# Interface mutations in an antibody Fv designed against PTS sorbitol transporter subunit IIA

The target was PTS sorbitol transporter subunit IIA from an unclassified Lactobacillus.

Target sequence: MEFKTKITRIGSDALKAEDQMIVLFGTAVTDEIAEVSLGQEFIDPSTQKKFTIEAGDSILIGSKKYLVNYVGRMTQENMRSIGHVNLIFNTTDNHLASAVYLDGEMDPADISLGTIITYAKS

Starting heavy (HC) and light (LC) variable domains, each numbered sequentially: VH: QVQLQQSGAELVKPGASVKLSCKASGYTYTLYSMNWVRQRPEQGLEWIGWILAYNGKTQYNEKFKGKATLTTDTSSSTAYMQLSRLTSEDSAVYFCARKDYLLSEHYWGQGTLVTVSA VL: DIVMTQSPATLSVTPGDRVSLSCRASQSIEKLVHWYQQKSHESPRLLIKYASILESGIPSRFSGSGSGSDFTLSINSVEPEDVGVYYCQNLYRGPYTFGAGTKLELK

Modelled complex:
């Protein structure tokens, strides 16, 4: 089962290459967090409450595929409730509770309004 | 471990200014906002404003515009709040609180008592 | 400004009681509400994020519910250490106002 979201908002400080991290929220976001985060919305809203993700799954940002190495313990609950996850690139250290750790580097040029993020089972 | 260490109590006269500090440690300071909250004696909590260390942006409760000024120094991981033209109504405990945009954990400083007395 | 109205102002309970504290926003704020506990002479402590997400380290007897303008904090079996004042806070765009608080006390 795949889950797809669409980028609907890009905070003015959300995409900096040096961070190698992106912060995603749904509509439940505060003003200061909106400055540093991306907005995402499930393309099929009925699937949000069924969201799952595990190590070994993949995330596609547009067409670029990343392997999921580790999933923080709060990630599924936060995705189901408010659409929140932190995507952490190219490291497995510092296990944040609401995060997914991915292989490879993030390139800000891969992300714009309307970009599709796919959360895919292995 | 995360700590927010606030500056010590202040006793000041009406009309004075005071600058309160909140020193952060145990996390990457620039990844979080710092919120400031007032609690007057035997009263509830009042949100003053936030400052985002990442870019220095602020938002204020309109009630506190002209009263409070929020700044940050990323080199020392310290947030500051200057309170101006103090009156007895400004006598309160002032808290700083780290607000978590990574949805990890929230932390509050221990509070700074400001007493405005003639 | 968004007004957060908490009720009751004071709630007297016996240990083991199931209790519900109400918070009503003056307009829809979706799920953008936090709940805090403040014990006497202490800093506030976050209990519930975004209406329903339990903060790490908070006992599972605490839960939150609601969306839109009506929110509830529930304690399914009150313990003596739960005495204190409970605040809700609006996190919707604009001033992040708090409610006036509900004081929880033992009978």
């Amino acid at each position: 089962m795949e889950f797809k979201t669409k980028i609907t908002r890009i905070g003015s400080d959300a995409l900096k290459a040096e961070d190698q991290m992106i912060v995603l929220f749904g509509t439940a976001v505060t003003d200061e967090i909106a400055e540093v985060s991306l907005g995402q919305e499930f393309i099929d809203p009925s699937t949000q409450k069924k969201f799952t993700i595990e190590a070994g799954d993949s995330i596609l940002i547009g067409s670029k595929k990343y392997l999921v190495n580790y999933v923080g313990r709060m990630t599924q609950e936060n995705m189901r409730s408010i659409g929140h996850v932190n995507l952490i690139f190219n490291t497995t250290d510092n296990h944040l509770a609401s995060a997914v750790y991915l292989d490879g580097e993030m390139d800000p040029a891969d992300i714009s309004l309307g970009t599709i993020i796919t959360y895919a089972k292995s | 471990q995360v700590q927010l260490q606030q500056s010590g109590a202040e006793l000041v006269k009406p009309g004075a200014s005071v600058k309160l500090s909140c020193k952060a440690s145990g996390y990457t300071y620039t990844l979080y906002s710092m919120n400031w909250v007032r609690q007057r004696p035997e009263q509830g909590l009042e949100w003053i404003g936030w400052i985002l260390a990442y870019n220095g942006k602020t938002q204020y409760n309109e009630k506190f515009k002209g009263k409070a000024t929020l700044t940050t120094d990323t080199s020392s991981s310290t947030a500051y709040m200057q309170l101006s033209r103090l009156t007895s109504e400004d006598s309160a405990v002032y808290f700083c609180a780290r607000k978590d945009y990574l949805l990890s954990e929230h932390y509050w400083g221990q509070g700074t008592l400001v007493t405005v007395s003639a | 400004d968004i007004v957060m109205t908490q009720s009751p102002a004071t709630l007297s309970v016996t240990p083991g009681d199931r209790v519900s504290l109400s918070c009503r926003a003056s307009q829809s704020i979706e799920k953008l509400v936090h709940w805090y506990q403040q014990k006497s002479h202490e800093s506030p402590r976050l209990l519930i994020k975004y209406a329903s997400i339990l903060e790490s380290g908070i006992p599972s007897r605490f839960s939150g519910s609601g969306s839109g303008s009506d929110f509830t904090l529930s304690i399914n079996s009150v313990e003596p250490e739960d005495v204190g004042v409970y605040y809700c806070q609006n996190l919707y765009r604009g001033p992040y106002t708090f409610g006036a608080g509900t004081k929880l006390e033992l009978k």

All structures and outcomes below were predicted computationally, and none was tested experimentally.

## 1. HC L102G and LC L32F

Together, HC L102G and LC L32F were predicted to be detrimental to binding. In the starting design, HC L102 lay against target L96, and LC L32 against target A28 and V29. The variant could not be placed reliably, and the effect of removing one leucine side chain could not be separated from that of enlarging the other.

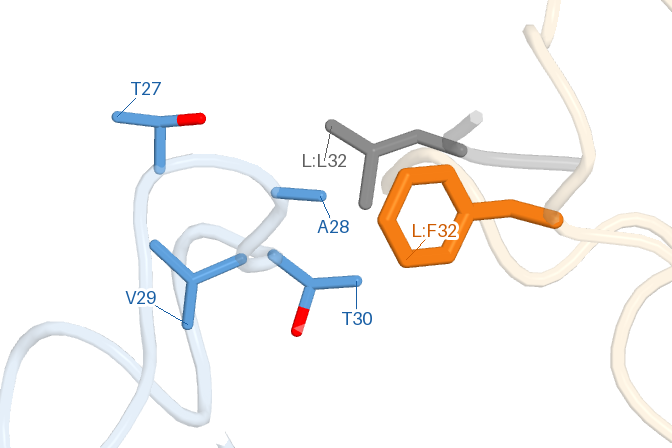
LC L32F beside target T27, A28, V29 and T30, with the old side chain gray, the new one orange and target residues blue. Each close-up shows one of several predicted models, with close polar atoms joined by dashes; only those that persist from model to model count as bonds in the text.

## 2. HC L52F and HC K99D

In the HC L52F and HC K99D variant, predicted recognition of the target was poorer, with no well-defined binding mode. HC L52 had only grazed target E32, E35 and V36, whereas HC K99 had formed a salt bridge with target E32. Charge reversal plausibly introduced repulsion, although the phenylalanine may also have contributed.

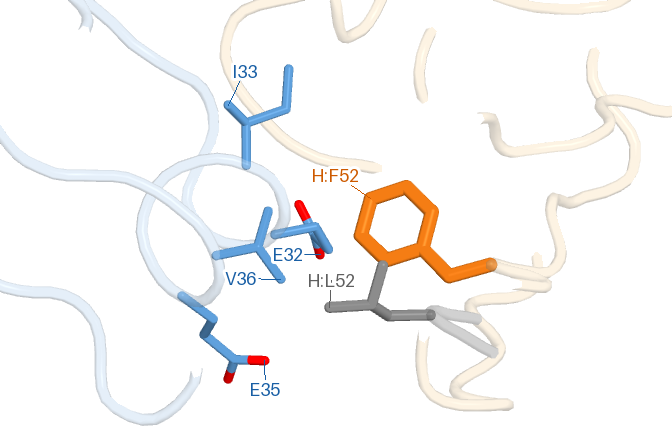
HC L52F near target E32, I33, E35 and V36.

## 3. HC Y101Q

With HC Y101Q, the modelled interface was about as favorable as that of the current lead, which was retained. Glutamine kept the tyrosine's contacts with target I33 and V36 but not V23. Elsewhere, HC W50 lost its hydrogen bond to target E32 while LC Y96 gained one, and HC L102 reached target M21. Such exchanges may have balanced out.

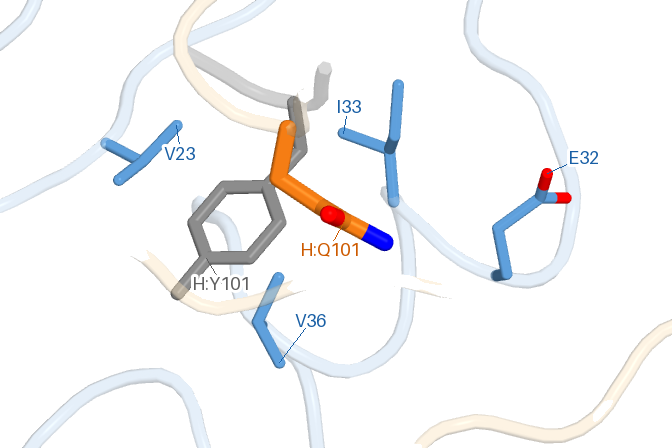
HC Y101Q among target V23, E32, I33 and V36.

## 4. LC Y96F

The predicted outcome of LC Y96F was a loss of target engagement. The tyrosine had rested on target D31 and hydrogen-bonded to both its backbone and its side chain. No dependable complex emerged for the variant, but phenylalanine lacks only the hydroxyl, suggesting that this group helped anchor the Fv.

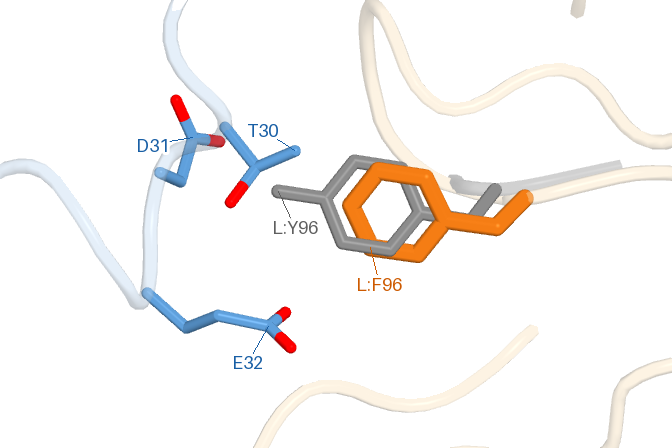
LC Y96F beside target T30, D31 and E32.

## 5. HC L52I

With HC L52I installed, the Fv was expected to be an equivalent binder, and the mutation was not kept. Isoleucine sat more snugly against target E35 and V36 than leucine had. That gain was perhaps offset by lost hydrogen bonds from LC E30 to target T27 and from the LC G94 backbone to target D31.

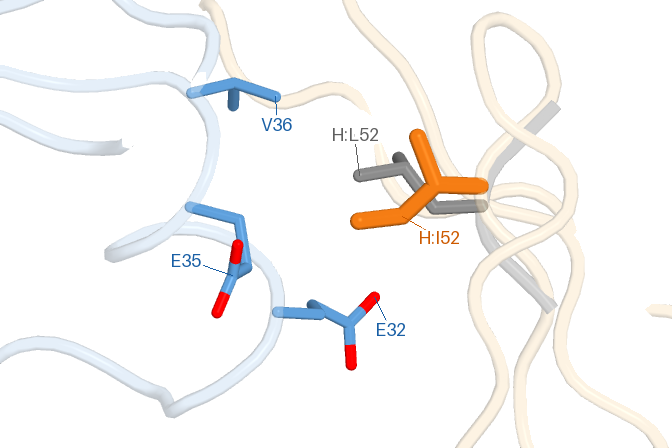
HC L52I near target E32, E35 and V36.

## 6. LC L91R and LC Y96I

Swapping in LC L91R and LC Y96I gave a weaker predicted binder of uncertain orientation. LC L91 had contacted target T30, next to the target D31 held by LC Y96. Either a long, charged side chain at a packing site or removal of the tyrosine's ring and hydroxyl could have been responsible.

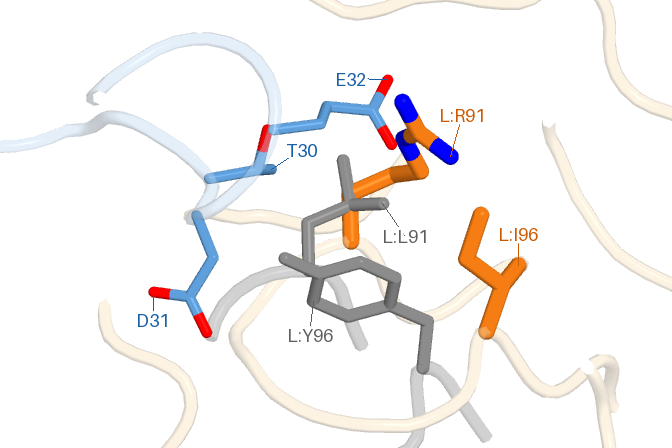
LC L91R and LC Y96I beside target T30, D31 and E32.

## 7. LC L32E and LC Y96W

The combination of LC L32E and LC Y96W was strongly detrimental to predicted binding, and its contacts could not be assigned. Glutamate put a charge where leucine had met nonpolar target A28 and V29. Tryptophan, bulkier than tyrosine and lacking its hydroxyl, probably could not reproduce the bonds to target D31. Their separate contributions were unresolved.

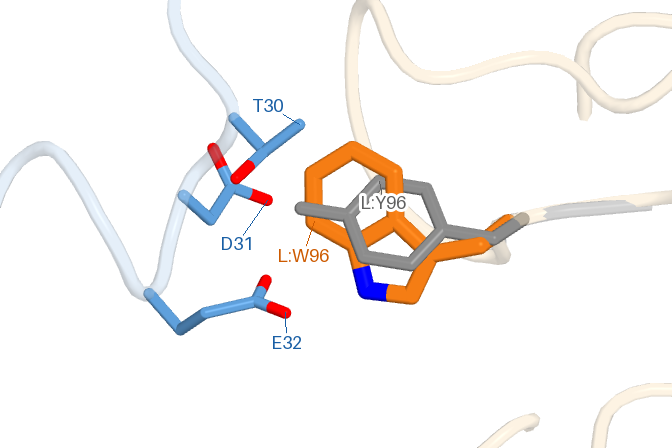
LC Y96W near target T30, D31 and E32, with the variant superimposed on the earlier design's pose.

## 8. HC S33A and LC L91I

In the variant carrying HC S33A and LC L91I, modelled recognition was poorer and no clear complex formed. Alanine removed the hydroxyl that had hydrogen-bonded to target E32, while isoleucine shifted the branch point of the side chain touching target T30. Both changes were chemically modest, and either might have disturbed a close fit.

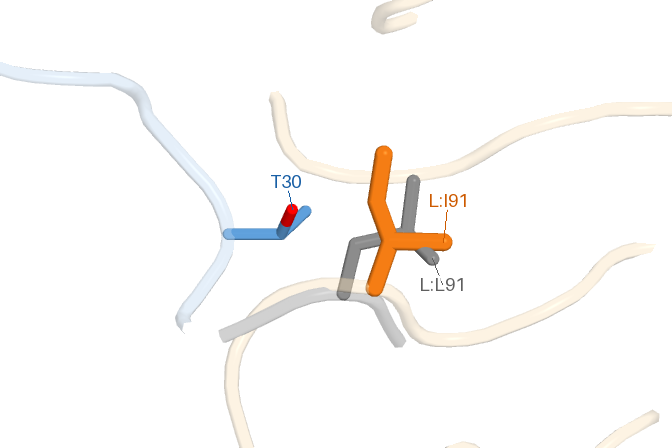
LC L91I next to target T30.

## 9. LC L91G

With LC L91G alone, the computed interface was worse than that of the current lead. The variant's placement was uncertain, but glycine has no side chain to set against target T30. Leucine probably provided useful packing there, and may also have steadied CDR-L3.

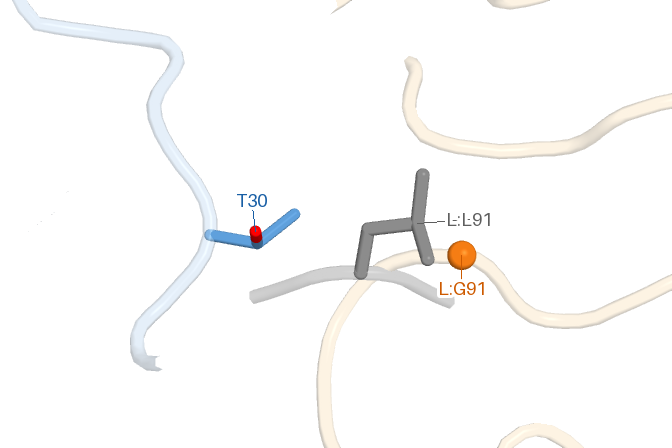
LC L91G next to target T30.

## 10. HC L52V and HC D100N

The outcome of HC L52V with HC D100N was a loss in predicted engagement. Both original residues made only glancing contacts, HC L52 with target E32, E35 and V36, and HC D100 with target I33. These contacts did not explain the result, and the variant yielded no trustworthy geometry.

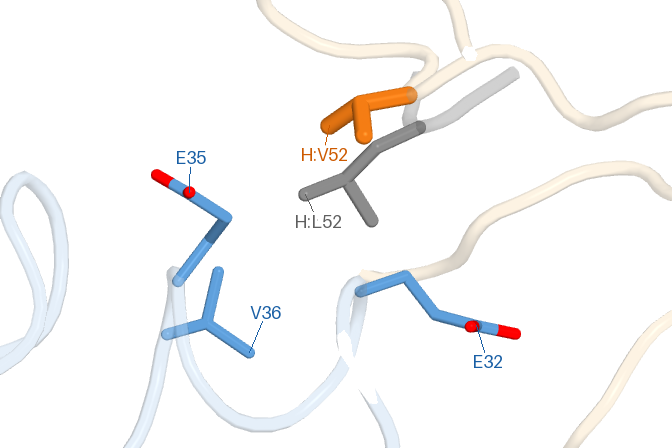
HC L52V near target E32, E35 and V36, with the variant superimposed on the earlier design's pose.

## 11. LC L32R

With LC L32R installed, the Fv was predicted to be an inferior binder, without a settled position on the target. Leucine had covered target A28 and V29. This small nonpolar patch appeared to suit an aliphatic side chain, consistent with the paired variants containing phenylalanine or glutamate here.

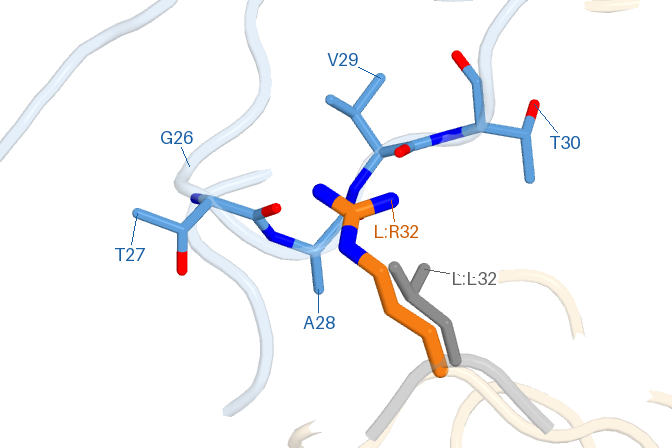
LC L32R along target G26 to T30, with the variant superimposed on the earlier design's pose.

## 12. HC D100F

Introducing HC D100F left the Fv a weaker predicted binder, with no reliable arrangement of the complex. The aspartate had merely brushed target I33, so lost contact was an unlikely explanation. It may have supported the conformation of CDR-H3, which would also fit the loss in the variant containing HC D100N.

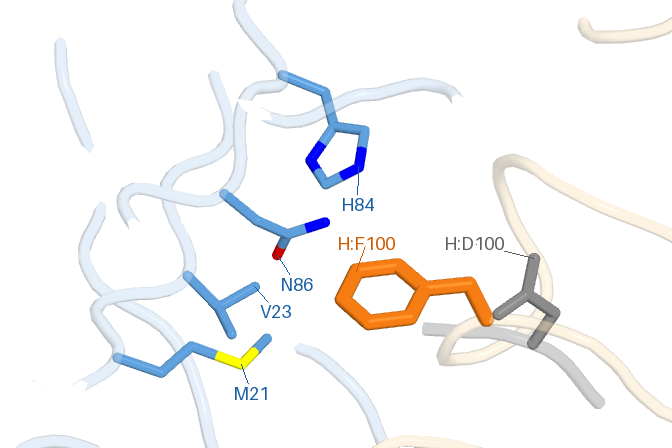
HC D100F near target M21, V23, H84 and N86.

## 13. HC S104D and HC H106E

Together, HC S104D and HC H106E were predicted to benefit binding, and this variant became the current lead. Neither original residue had touched the target consistently. HC D104 now skimmed target L96 and A97, while HC E106 had no stable partner.

Elsewhere, HC L102 gained packing against target M21, and LC I53 against target S81. LC E30 lost its hydrogen bond to target T27, and LC Y96 lost its packing and side-chain bond with target D31 but kept the backbone bond. The benefit may have come indirectly from resettling CDR-H3, and could not be assigned to either mutation.

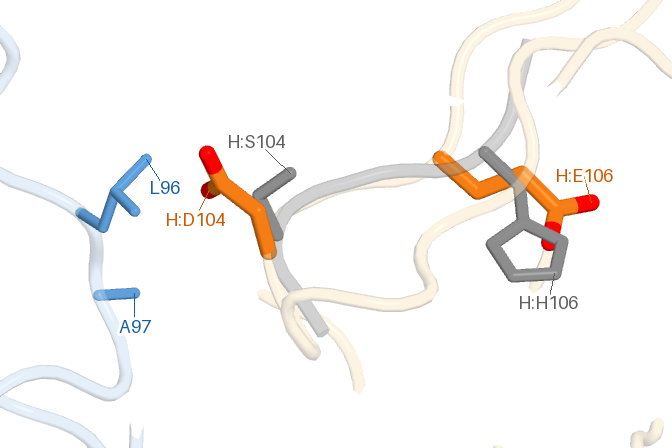
HC S104D and HC H106E, shown with target L96 and A97.

## 14. HC Y54K

In the HC Y54K variant, predicted recognition was better, and the mutation was carried forward. Tyrosine had lain against target D13 and K16. Lysine still contacted target D13, hydrogen-bonded to its backbone and formed a salt bridge with target D19. A flexible cation probably suited this acidic patch better than an aromatic ring, even though HC K57 lost a salt bridge to target D13. HC D104 also settled against target L96.

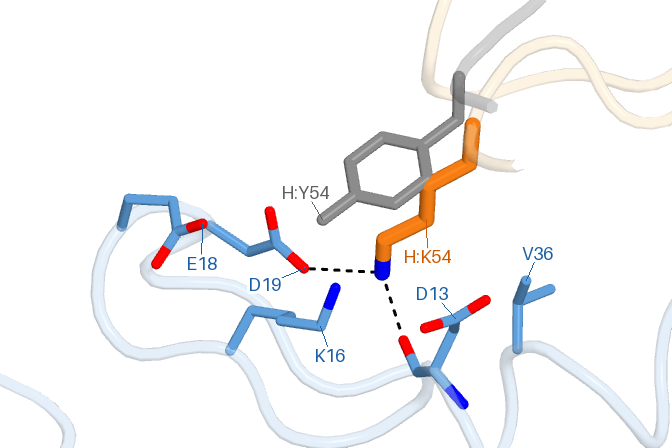
HC Y54K among target D13, K16, E18, D19 and V36.

## 15. HC T28S

For HC T28S, the modelled interface was roughly equal to that of the current lead, and the mutation was not retained. Neither threonine nor serine made a persistent target contact, so removing a methyl group presumably mattered little.

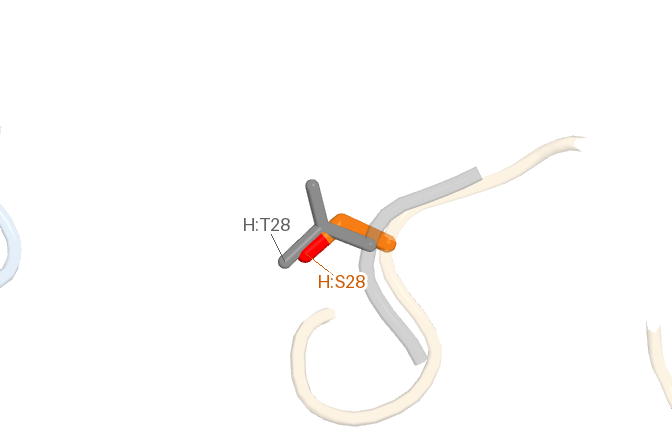
HC T28S, with no target residue close enough to be drawn.

## 16. HC Q59E and LC G94Q

The outcome of HC Q59E with LC G94Q was a large loss in predicted engagement. HC Q59 had hydrogen-bonded to target D31, whereas glutamate made no lasting contact, plausibly because the two carboxylates repelled. LC Q94, like the glycine before it, only grazed target D31.

HC W50 also lost its packing against target D31. Hydrogen bonds from LC Y96 to target E32 and from LC K31 to the target S81 backbone disappeared, although HC S33 gained one to target E32. Neither mutation was tested alone, and replacing glycine could also have strained CDR-L3.

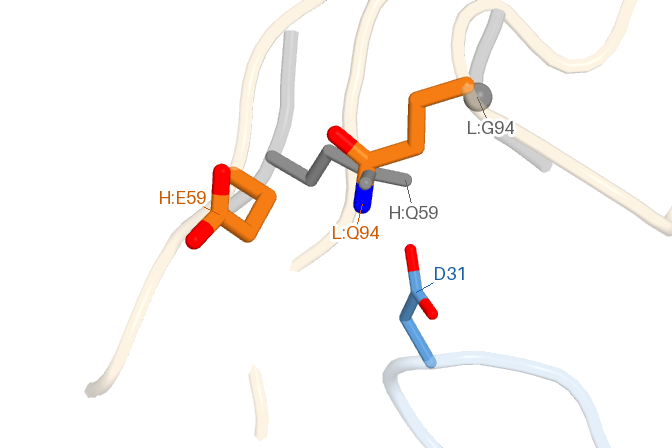
HC Q59E and LC G94Q around target D31.

## 17. HC Y29R and LC L54R

With HC Y29R and LC L54R installed, the Fv was predicted to be a far superior binder, and both were kept. HC Y29 had made no stable contact, but arginine formed a salt bridge with target D93. Nearby, HC Y27 gained packing against target N94 and L96, and HC L31 against target I33. HC K54 gave up its contacts with target D13, and HC Y101 its contact with target V36.

LC position 54 had no consistent target partner before or after. Recruitment of CDR-H1 was therefore the more plausible explanation, although no variant isolated either mutation.

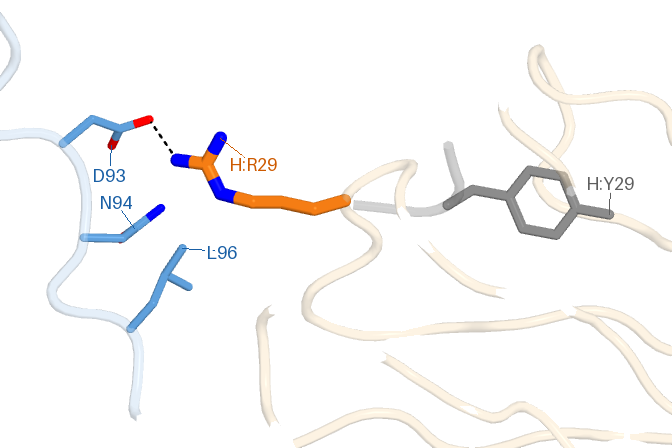
HC Y29R near target D93, N94 and L96, with the old binder superimposed on the new pose.

## Final design and target preferences

Variant 17 was the best design, with far better predicted binding than the start and a confidently modelled interface. It carried HC Y29R, HC Y54K, HC S104D, HC H106E and LC L54R.

Final sequences: VH: QVQLQQSGAELVKPGASVKLSCKASGYTRTLYSMNWVRQRPEQGLEWIGWILAKNGKTQYNEKFKGKATLTTDTSSSTAYMQLSRLTSEDSAVYFCARKDYLLDEEYWGQGTLVTVSA VL: DIVMTQSPATLSVTPGDRVSLSCRASQSIEKLVHWYQQKSHESPRLLIKYASIRESGIPSRFSGSGSGSDFTLSINSVEPEDVGVYYCQNLYRGPYTFGAGTKLELK

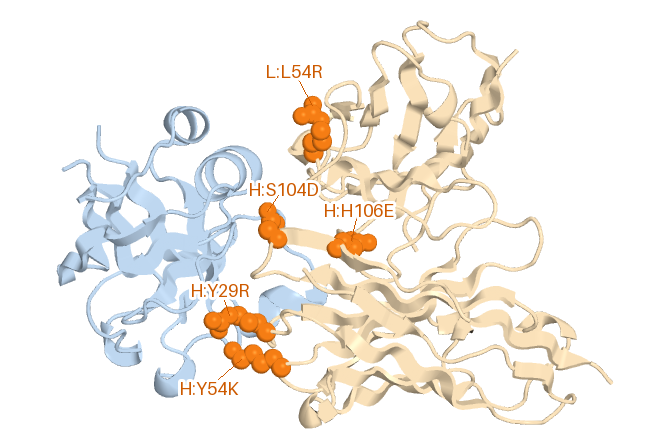
The final complex, with the target pale blue, the binder pale orange and side chains that differ from the start as orange spheres.

The predictions favored hydrogen-bond donors around target D31 and E32, supplied by HC S33, HC Q59, the LC G94 backbone and the LC Y96 hydroxyl, with HC W50 packed alongside. They also favored complementary charges around this center. HC R29, HC K54 and HC K57 paired with target D93, D19 and E35, respectively, and HC E105 with target R73. HC D104 added a hydrogen bond to target N78.

Aliphatic side chains suited the packing sites: LC L32 on target A28 and V29, HC L31 on target I33 and V36, and HC L102 on target M21 and L96. HC position 52 accepted leucine or isoleucine, and HC position 101 tyrosine or glutamine, at least in the starting design.

The predictions disfavored replacing LC L32, LC L91, LC Y96 or HC D100. On the less direct evidence of paired mutations, they also disfavored acidic side chains facing target D31 or E32.